# Mutations in a minibinder against a Chryseobacterium intein N-terminal splicing region

Target, the intein N-terminal splicing region from Chryseobacterium: MRRTLPLLALLFFISLSTQVFGQSLVIETLDSYNKMGMTEFQNEVKKMNFKLSDKTQSADFVLNEYEHPTYKFKLSKFEYIKDKSQNRIEFEFNNLHDYKKYMEALQRGGYKETEKGKTITKEPYVDYYKGKQHIRMVLPKENQSAPYSILVFK

Starting binder: SEELKRLKKAYRVYAMMVQFLPSSEDGDSFDGASEEEKALIAEAEEIVEQFEEEIEELEEEEQ

This is the structural model for those sequences.
């Protein structure tokens, strides 16, 4: 009993740690980051060990970028100064498994595909809407296996 | 290298600024764009190509 419990807890913890980012960065969580200011956003992502990697400020926008030192995932908050409706959270990751989990969540959440295309930088994308909620899934460039991104517009 | 890092940052920030524009190789969204929007797309694609060429050149020099 005593040795079995610690071993089961360790296996459970290991399994959770490998899936925690996918479960912790669900669409609803990413959407909640849009509703925060930059200070609160930094506090939240630091809890998940993301580190500020870059800041860009211009007359028109503020962009704060964070990177996980272990997994190299990137989490960015893009805020326009005048038109806040174009603000977004971008989460960049590197595996098909997490991409498929987001696709399943979009289907279960009642999102509808509205458009497919390529970005100016030639990444394929698919747009989804649920009412006014806009999400873009971005796939790797042709002949690349990574990265993937989910863009959650405010 | 610091120059390469700065160039990659500029490229990424630019790509994020033009995220809402579809590529000229894109079907429905590009075909429905106004002539003004098509001109913006062409300009953005040229700028992206310049970034990519400069980055590639610096990466080769640093090998």
């Amino acid at each position: 009993m005593r040795r079995t419990l610690p071993l089961l807890a360790l296996l459970f913890f290991i399994s959770l740690s490998t899936q925690v980012f996918g479960q912790s960065l669900v669409i609803e969580t990413l959407d909640s980051y849009n509703k925060m200011g930059m200070t609160e956003f930094q506090n939240e992502v630091k809890k998940m060990n993301f580190k500020l990697s870059d800041k860009t400020q211009s007359a028109d926008f503020v962009l704060n970028e964070y990177e996980h030192p272990t997994y190299k995932f990137k989490l960015s908050k893009f805020e326009y100064i005048k038109d806040k409706s174009q603000n977004r959270i971008e989460f960049e990751f590197n595996n098909l498994h997490d991409y498929k989990k987001y696709m399943e969540a979009l289907q279960r959440g009642g999102y509808k595909e509205t458009e497919k295309g390529k970005t100016i930088t030639k990444e394929p994308y698919v747009d989804y809407y649920k009412g006014k909620q806009h999400i873009r899934m971005v796939l790797p460039k042709e002949n690349q296996s990574a990265p993937y991104s989910i863009l959650v517009f405010k | 290298s610091e120059e390469l890092k700065r160039l990659k940052k500029a490229y990424r920030v630019y790509a994020m600024m033009v995220q809402f524009l579809p590529s000229s190789e894109d079907g429905d969204s590009f075909d429905g764009a106004s002539e003004e929007e098509k001109a913006l797309i062409a300009e953005a694609e040229e700028i992206v190509e310049q970034f990519e060429e400069e980055i590639e050149e610096l990466e080769e020099e640093e090998q």

All structures and mutation effects described here were computed, and none was measured experimentally.

## Q19R+F20Y

Q19R+F20Y seemed to help predicted binding. In the binder's loop after helix 1, Gln19 had rested against target Arg88 and Leu151, while Phe20 had no steady partner. Arg19 formed salt bridges with target Glu90 and Glu123 and a hydrogen bond to Ser149. Tyr20 lay against target Gln86 and Phe153, with a backbone hydrogen bond to Arg136. Charge pairing and aromatic packing may both have contributed, outweighing the loss of binder Lys9's hydrogen bond and Glu52's salt bridge. This variant became the working design, the base for further mutations.

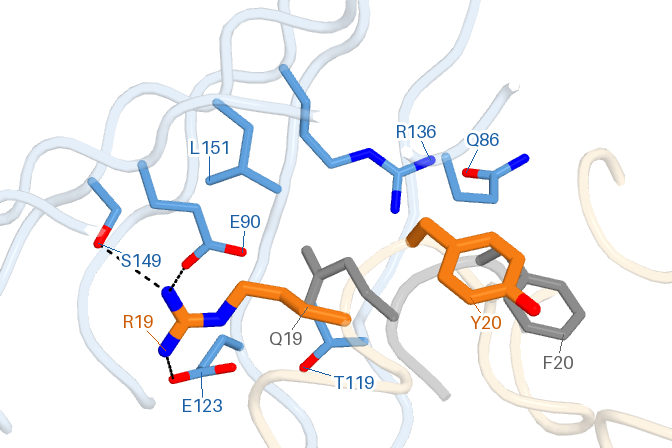
Q19R+F20Y, with old side chains in gray, new ones in orange, and target residues including Gln86, Glu90, Glu123 and Ser149 in blue. The close-ups each come from a single predicted structure, whose polar contacts are dashed; some don't hold up in repeat predictions, and the text doesn't count them.

## R19L+E45D

Following R19L+E45D, the binder was predicted to bind far less tightly. Leu19 touched target Thr119 and Leu151 but could not replace arginine's salt bridges or its hydrogen bond to Ser149. In binder helix 3, the shorter Asp45 scarcely reached target Ile120, where Glu45 had packed. Either loss could have mattered, and neither mutation was kept.

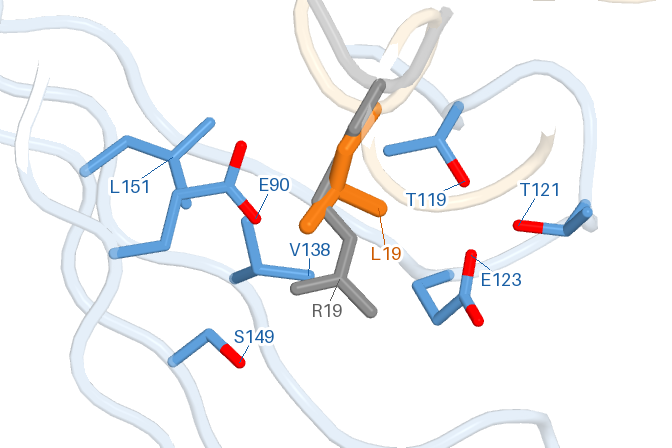
R19L among target Glu90, Thr119, Glu123, Ser149 and Leu151.

## R19W+Y20I

R19W+Y20I, applied to the working design, yielded a looser predicted binder. Trp19 spread across target Thr119, Val138 and Leu151 and hydrogen-bonded to Thr121 and Glu123, but the salt bridges disappeared. Ile20 still met target Gln86 and Phe153, without the backbone bond to Arg136. Broader packing apparently did not repay the lost polar contacts, and the pair was dropped.

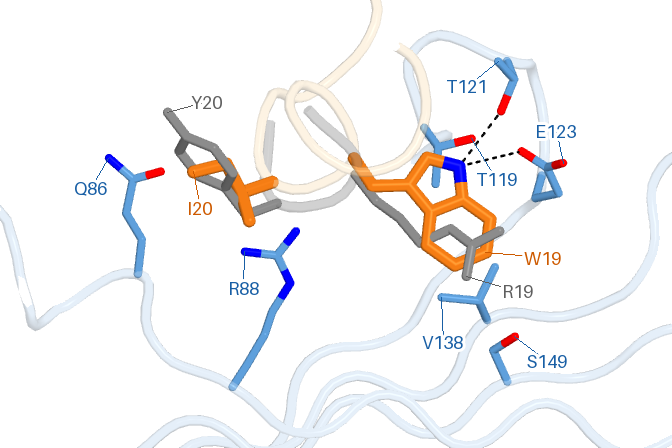
R19W+Y20I near target Gln86, Thr119, Thr121, Glu123 and Val138.

## K9R+M17A

K9R+M17A was expected to come out ahead of the working design if tested. Both positions lay in binder helix 1. Arg9 retained lysine's salt bridge to target Asp54 and added hydrogen bonds to Thr56 and the Lys55 backbone, as suits a side chain rich in donors. Ala17 gave up methionine's packing against target Tyr80 but still touched Phe61 and Phe78. Binder Tyr20 now reached Tyr80, perhaps using the vacated space, although Arg19 lost its bridge to target Glu123. Both mutations were carried forward, their separate effects unknown.

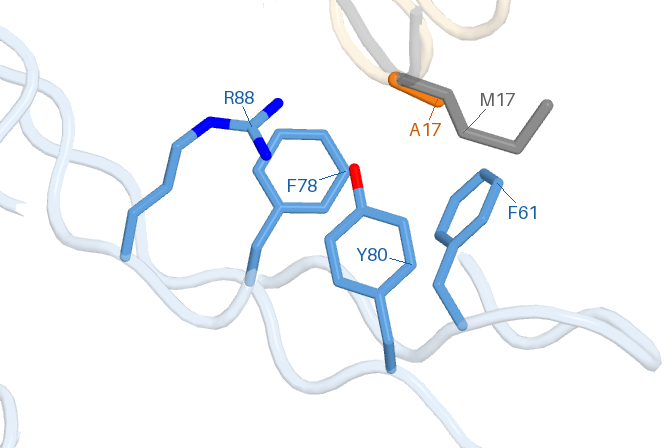
M17A beside target Phe61, Phe78, Tyr80 and Arg88.

## V13F+V18A

V13F+V18A appeared to hurt predicted binding severely. In binder helix 1, Val13 had fitted against target Thr56 and Phe61, and Val18 against Ile120. The variant could not be placed reliably on the target, so its contacts offered no explanation. Crowding by phenylalanine and lost packing with alanine were both plausible. The valines stayed.

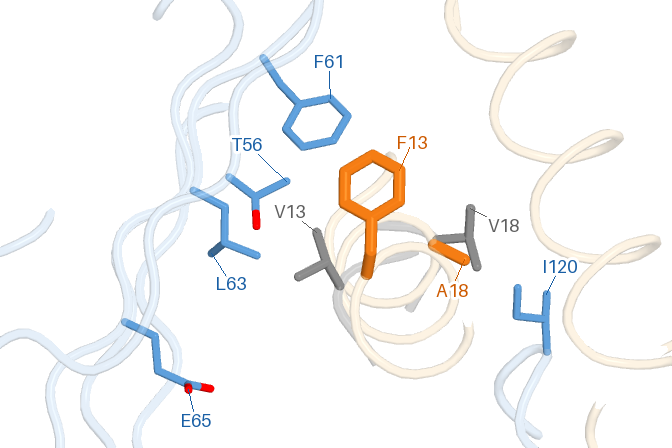
V13F+V18A with target Thr56, Phe61, Leu63, Glu65 and Ile120.

## R9E+V13W

After R9E+V13W, modelled binding was much weaker. Glu9 held none of arginine's contacts, probably because its negative charge was unsuited to target Asp54. Trp13 engaged target Asp54 and Leu63 in place of valine's partners Thr56 and Phe61, and binder Ala17 lost touch with target Phe78. Charge reversal and added bulk may both have unsettled helix 1. The variant was discarded.

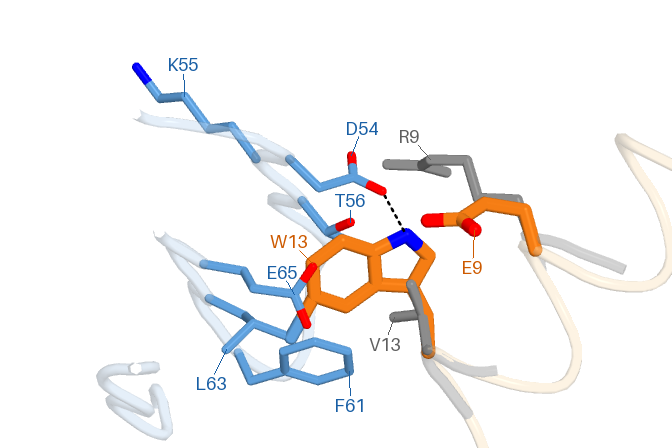
R9E+V13W near target Asp54, Lys55, Thr56, Phe61 and Leu63.

## E45D

E45D alone gave a looser binder in the prediction. The mutation preserved the charge in helix 3 but removed a methylene group, leaving only a glancing contact with target Ile120. Glutamate's length therefore seemed useful for packing on this target loop. Binder Arg19 regained its bridge to target Glu123, but that was not enough, and Glu45 was retained.

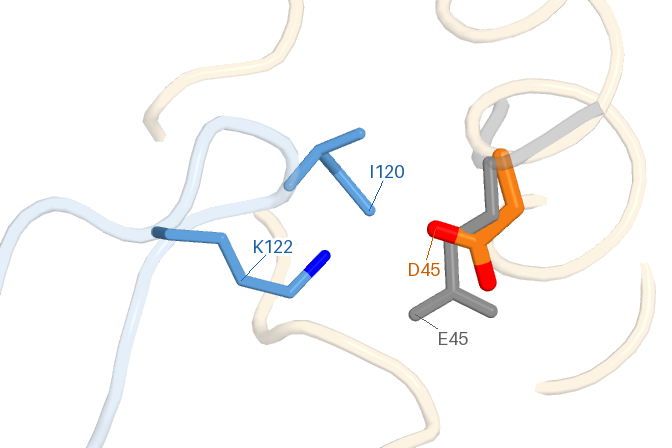
E45D beside target Ile120 and Lys122.

## Y20H+P22S

Y20H+P22S was predicted to fall far behind the working design. In the binder loop, His20 still met target Gln86 and Phe153 and gained a hydrogen bond to Arg88, but lost Tyr80 and the backbone bond to Arg136. Pro22 had only grazed target Lys118, Ile120 and Tyr125, and Ser22 made no lasting contact. Proline's rigidity may have supported the loop, though this pair could not establish that. Neither mutation was adopted.

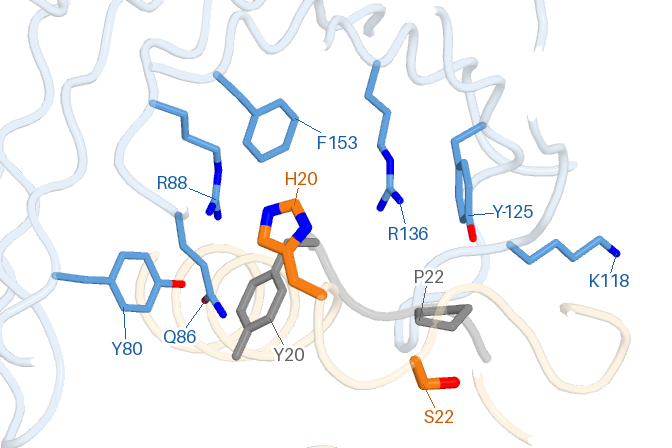
Y20H+P22S with target Tyr80, Gln86, Arg88, Lys118, Arg136 and Phe153.

## A15R+Y20H

A15R+Y20H seemed to harm computed binding. In helix 1, Arg15 leaned on target Thr121, which alanine had hardly reached. His20 this time preserved tyrosine's contacts with target Tyr80, Gln86, Phe153 and Arg136. The contacts did not explain the decline, and the working design was unchanged.

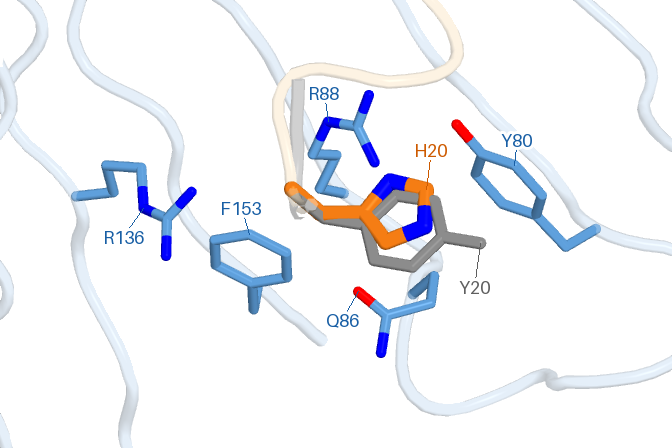
Y20H among target Tyr80, Gln86, Arg88, Arg136 and Phe153.

## L21K+D26T

With L21K+D26T, the binder was expected to hold the target less tightly. Both mutations were in the binder loop. Lys21 stayed against target Ile120, as leucine had, but brought a charge to a nonpolar contact, and binder Ala44 came away from that same isoleucine. Thr26 exchanged aspartate's packing on target Lys118 for contact with Gly117 and a hydrogen bond to the Lys118 backbone. Lysine looked the likelier liability, although it was not tested alone. Both were set aside.

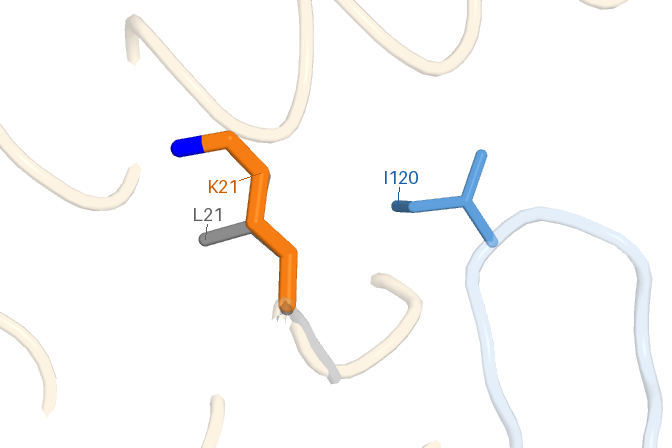
L21K next to target Ile120.

## R19L+S29Y

Applying R19L+S29Y produced a weaker predicted binder. Leu19 forfeited the salt bridge to target Glu90 and the hydrogen bond to Ser149. In binder helix 2, Tyr29 merely rested on target Glu115, to which serine had hydrogen-bonded. New contacts from binder Ala17 and Tyr20 to target Arg88 apparently did not offset these polar losses, and the pair was not kept.

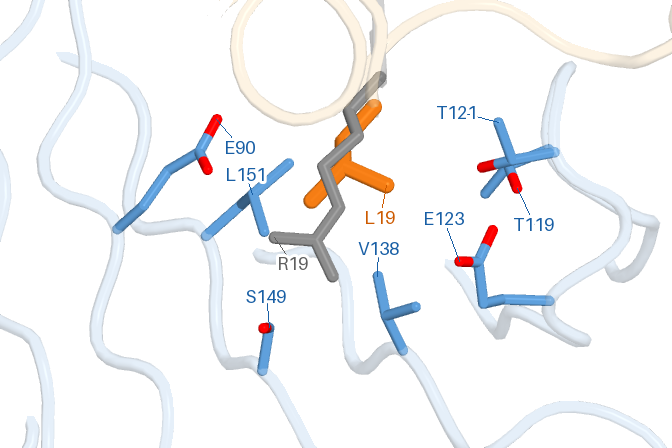
R19L with target Glu90, Thr119, Val138, Ser149 and Leu151.

## D26S

D26S was predicted to come out ahead of the working design. In the binder loop, Asp26 had simply lain against target Lys118, whereas Ser26 touched Gly117 and hydrogen-bonded to the Lys118 backbone. Nearby, binder Ser23 gained its own hydrogen bond to that backbone and a contact with target Ile120. A small, neutral hydroxyl side chain probably let the loop settle more closely along the target strand. Thr26 had made the same contacts as Ser26, which added to the suspicion of Lys21 in that earlier pair. D26S joined the working design.

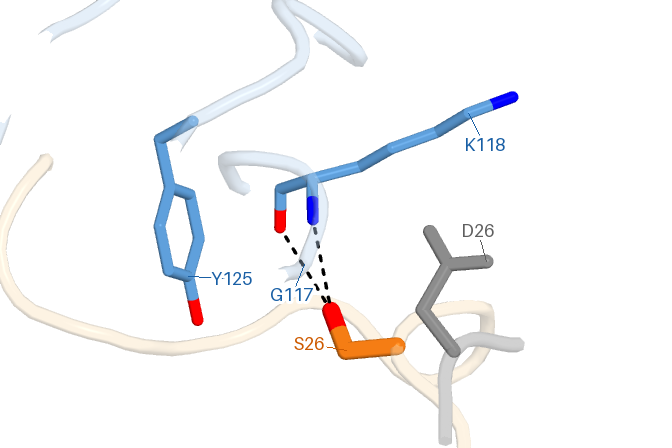
D26S beside target Gly117, Lys118 and Tyr125.

## S29P

S29P appeared to damage predicted binding badly. Ser29 had hydrogen-bonded to target Glu115 and the Lys116 backbone, while Pro29 found no stable partner. Proline has neither a hydroxyl nor a backbone NH, and it may also have distorted helix 2. The losses spread: binder Val13 left target Leu63, Ala17 left target Phe78, and Ser23 lost its newly gained hydrogen bond. Ser29 stayed.

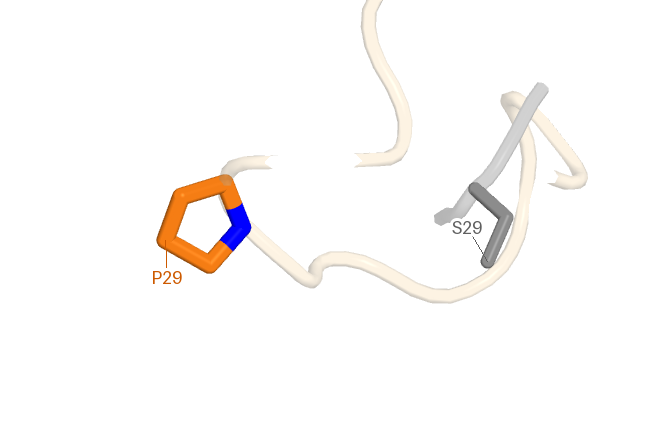
S29P, with the previous binder superimposed on the variant's pose.

## L21E

Following L21E, the binder was modelled as binding far less tightly. Glu21 abandoned leucine's contact with target Ile120 and only brushed Lys118, Tyr125 and Arg136. Its loop neighbours Arg19, Tyr20 and Ser23 lost contacts with target Ser149, Tyr80 and Ile120, respectively. Together with the Lys21 variant, this suggested that a hydrophobic side chain here helped seat the whole loop. Leu21 was retained.

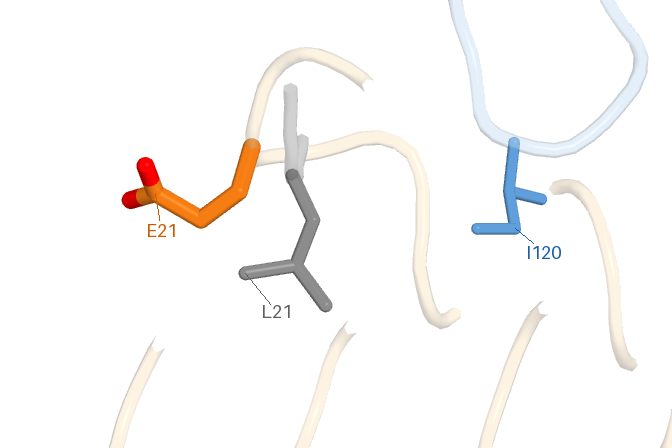
L21E next to target Ile120.

## S29P+E36A

S29P+E36A yielded a much looser predicted binder. No dependable bound arrangement emerged, so new contacts could not be read. Glu36, in binder helix 3, had made no consistent contact with the target, whereas Ser29 had bonded to target Glu115 and Lys116. The earlier result for S29P alone suggested that proline was enough to explain the drop. The pair was rejected.

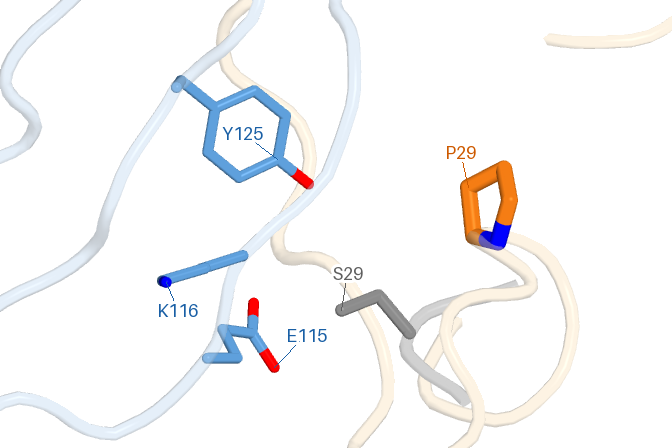
S29P, with the variant superimposed on the earlier design's pose near target Glu115, Lys116 and Tyr125.

## S29P+V48A

If tested, S29P+V48A would be expected to trail the working design by a wide margin. Besides removing serine's hydroxyl, it shortened Val48 in binder helix 3, which had covered target Ile120 and Thr121. The binder's placement was again uncertain, and any cost of V48A could not be separated from that of proline. Neither was carried forward.

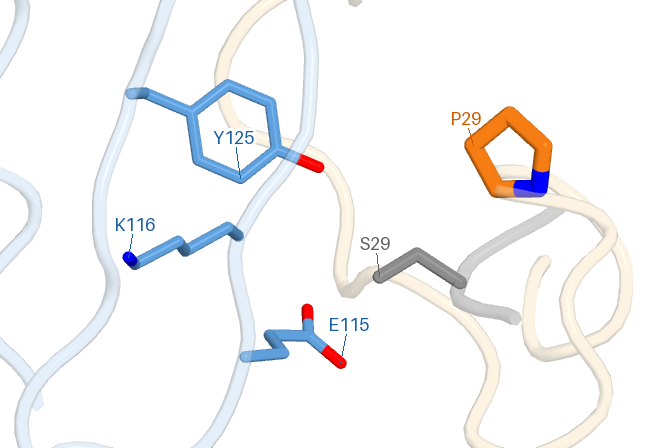
S29P and target Glu115, Lys116 and Tyr125, with the variant overlaid on the earlier design's pose.

## R19L

R19L on its own seemed to hurt predicted binding. Leu19 preserved the loop's packing against target Thr119 and Leu151 and its backbone bond to Arg136, but lost the Glu90 salt bridge and Ser149 hydrogen bond. Elsewhere, binder Val13 slipped off target Phe61 and Leu63, and Tyr20 traded target Tyr80 for Arg88. This pointed to arginine's charged tip as the valuable part, consistent with the other replacements at this position. Arg19 stayed.

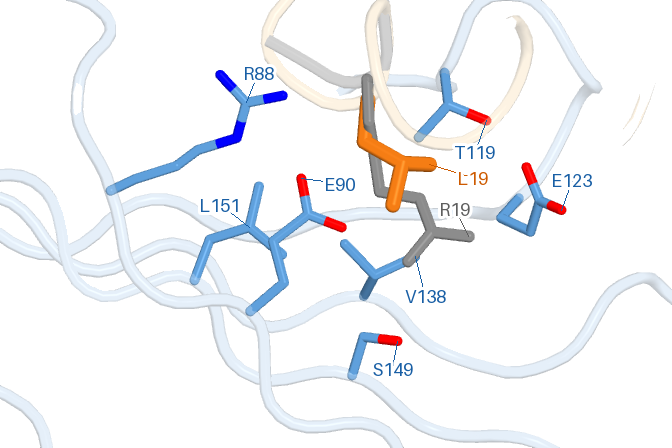
R19L among target Arg88, Glu90, Thr119, Ser149 and Leu151.

## V18T+L40E

After V18T+L40E, the binder was predicted to bind about as tightly as the working design. Thr18 in helix 1, similar to valine in shape but more polar, kept only slight contact with target Ile120. Position 40 in binder helix 3 had no steady target partner as either leucine or glutamate. The pair appeared tolerated but offered no clear gain and was not adopted.

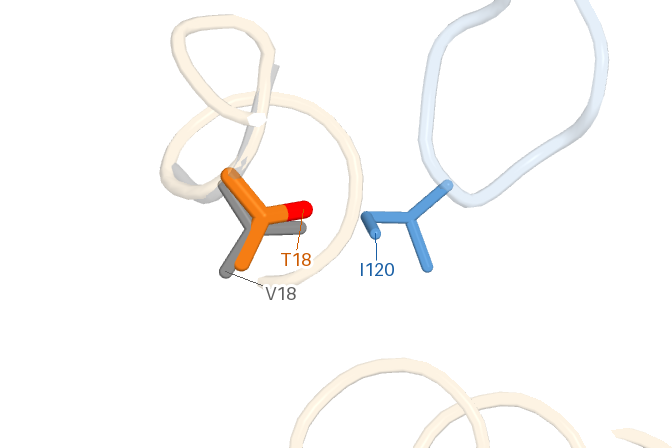
V18T beside target Ile120.

## R19T+Y20G

R19T+Y20G, applied to the working design, gave weaker computed binding. Both loop positions kept their backbone bonds to target Arg136. However, Thr19 touched Leu151 without engaging Glu90, Thr119 or Ser149 on the target, and Gly20 had no side chain to cover target Tyr80, Gln86 and Phe153. Backbone bonding apparently could not stand in for the side chains, and the variant was dropped.

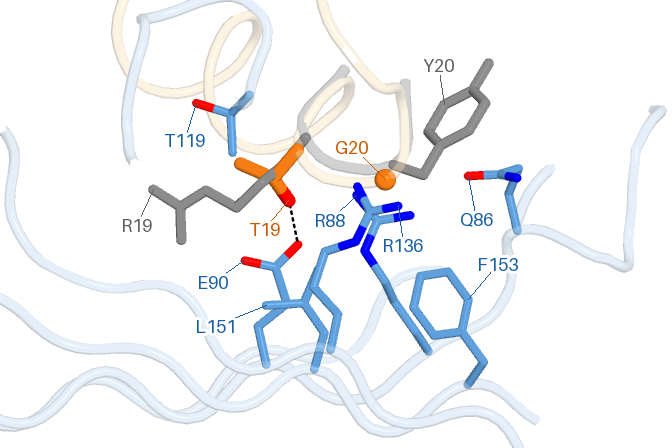
R19T+Y20G with target Gln86, Glu90, Arg136, Leu151 and Phe153.

## K9R+M17A+Q19R+F20Y+D26S

The best design overall carried K9R+M17A+Q19R+F20Y+D26S. It was predicted to bind far better than the starting binder, and its interface was modelled with confidence.

Final binder: SEELKRLKRAYRVYAMAVRYLPSSESGDSFDGASEEEKALIAEAEEIVEQFEEEIEELEEEEQ

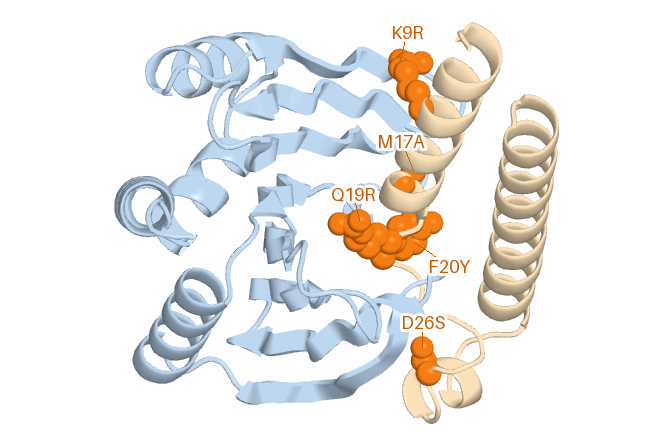
The final complex, with the target in pale blue, the binder in pale orange and the mutated side chains as orange spheres.

## What the predictions favored

In the binder loop, the predictions favored arginine at 19, whose length and charge served both target Leu151 and Glu90. Tyrosine at 20 covered target Tyr80, Gln86 and Phe153, although that position was never changed alone. A small hydroxyl side chain suited positions 26 and 29, where serines hydrogen-bonded along the target strand from Glu115 to Lys118, alongside binder Ser23.

In helix 1, the favored design set positive Arg9 and Arg12 against target Asp54 and Glu65. Compact Val13 and Ala17, together with Met16, covered the nonpolar patch of target Phe61, Leu63 and Phe78. On the target loop, Ile120 was best met by hydrophobic Leu21 and full-length Glu45, with binder Val18, Ala44 and Val48 also around it.

The clearest things to avoid were proline at 29, glutamate at 21, loss of the charged tip at 19 and a shorter side chain at 45. Paired mutations also cast doubt on an acid at 9, bulky aromatics at 13, lysine at 21 and replacement of Pro22.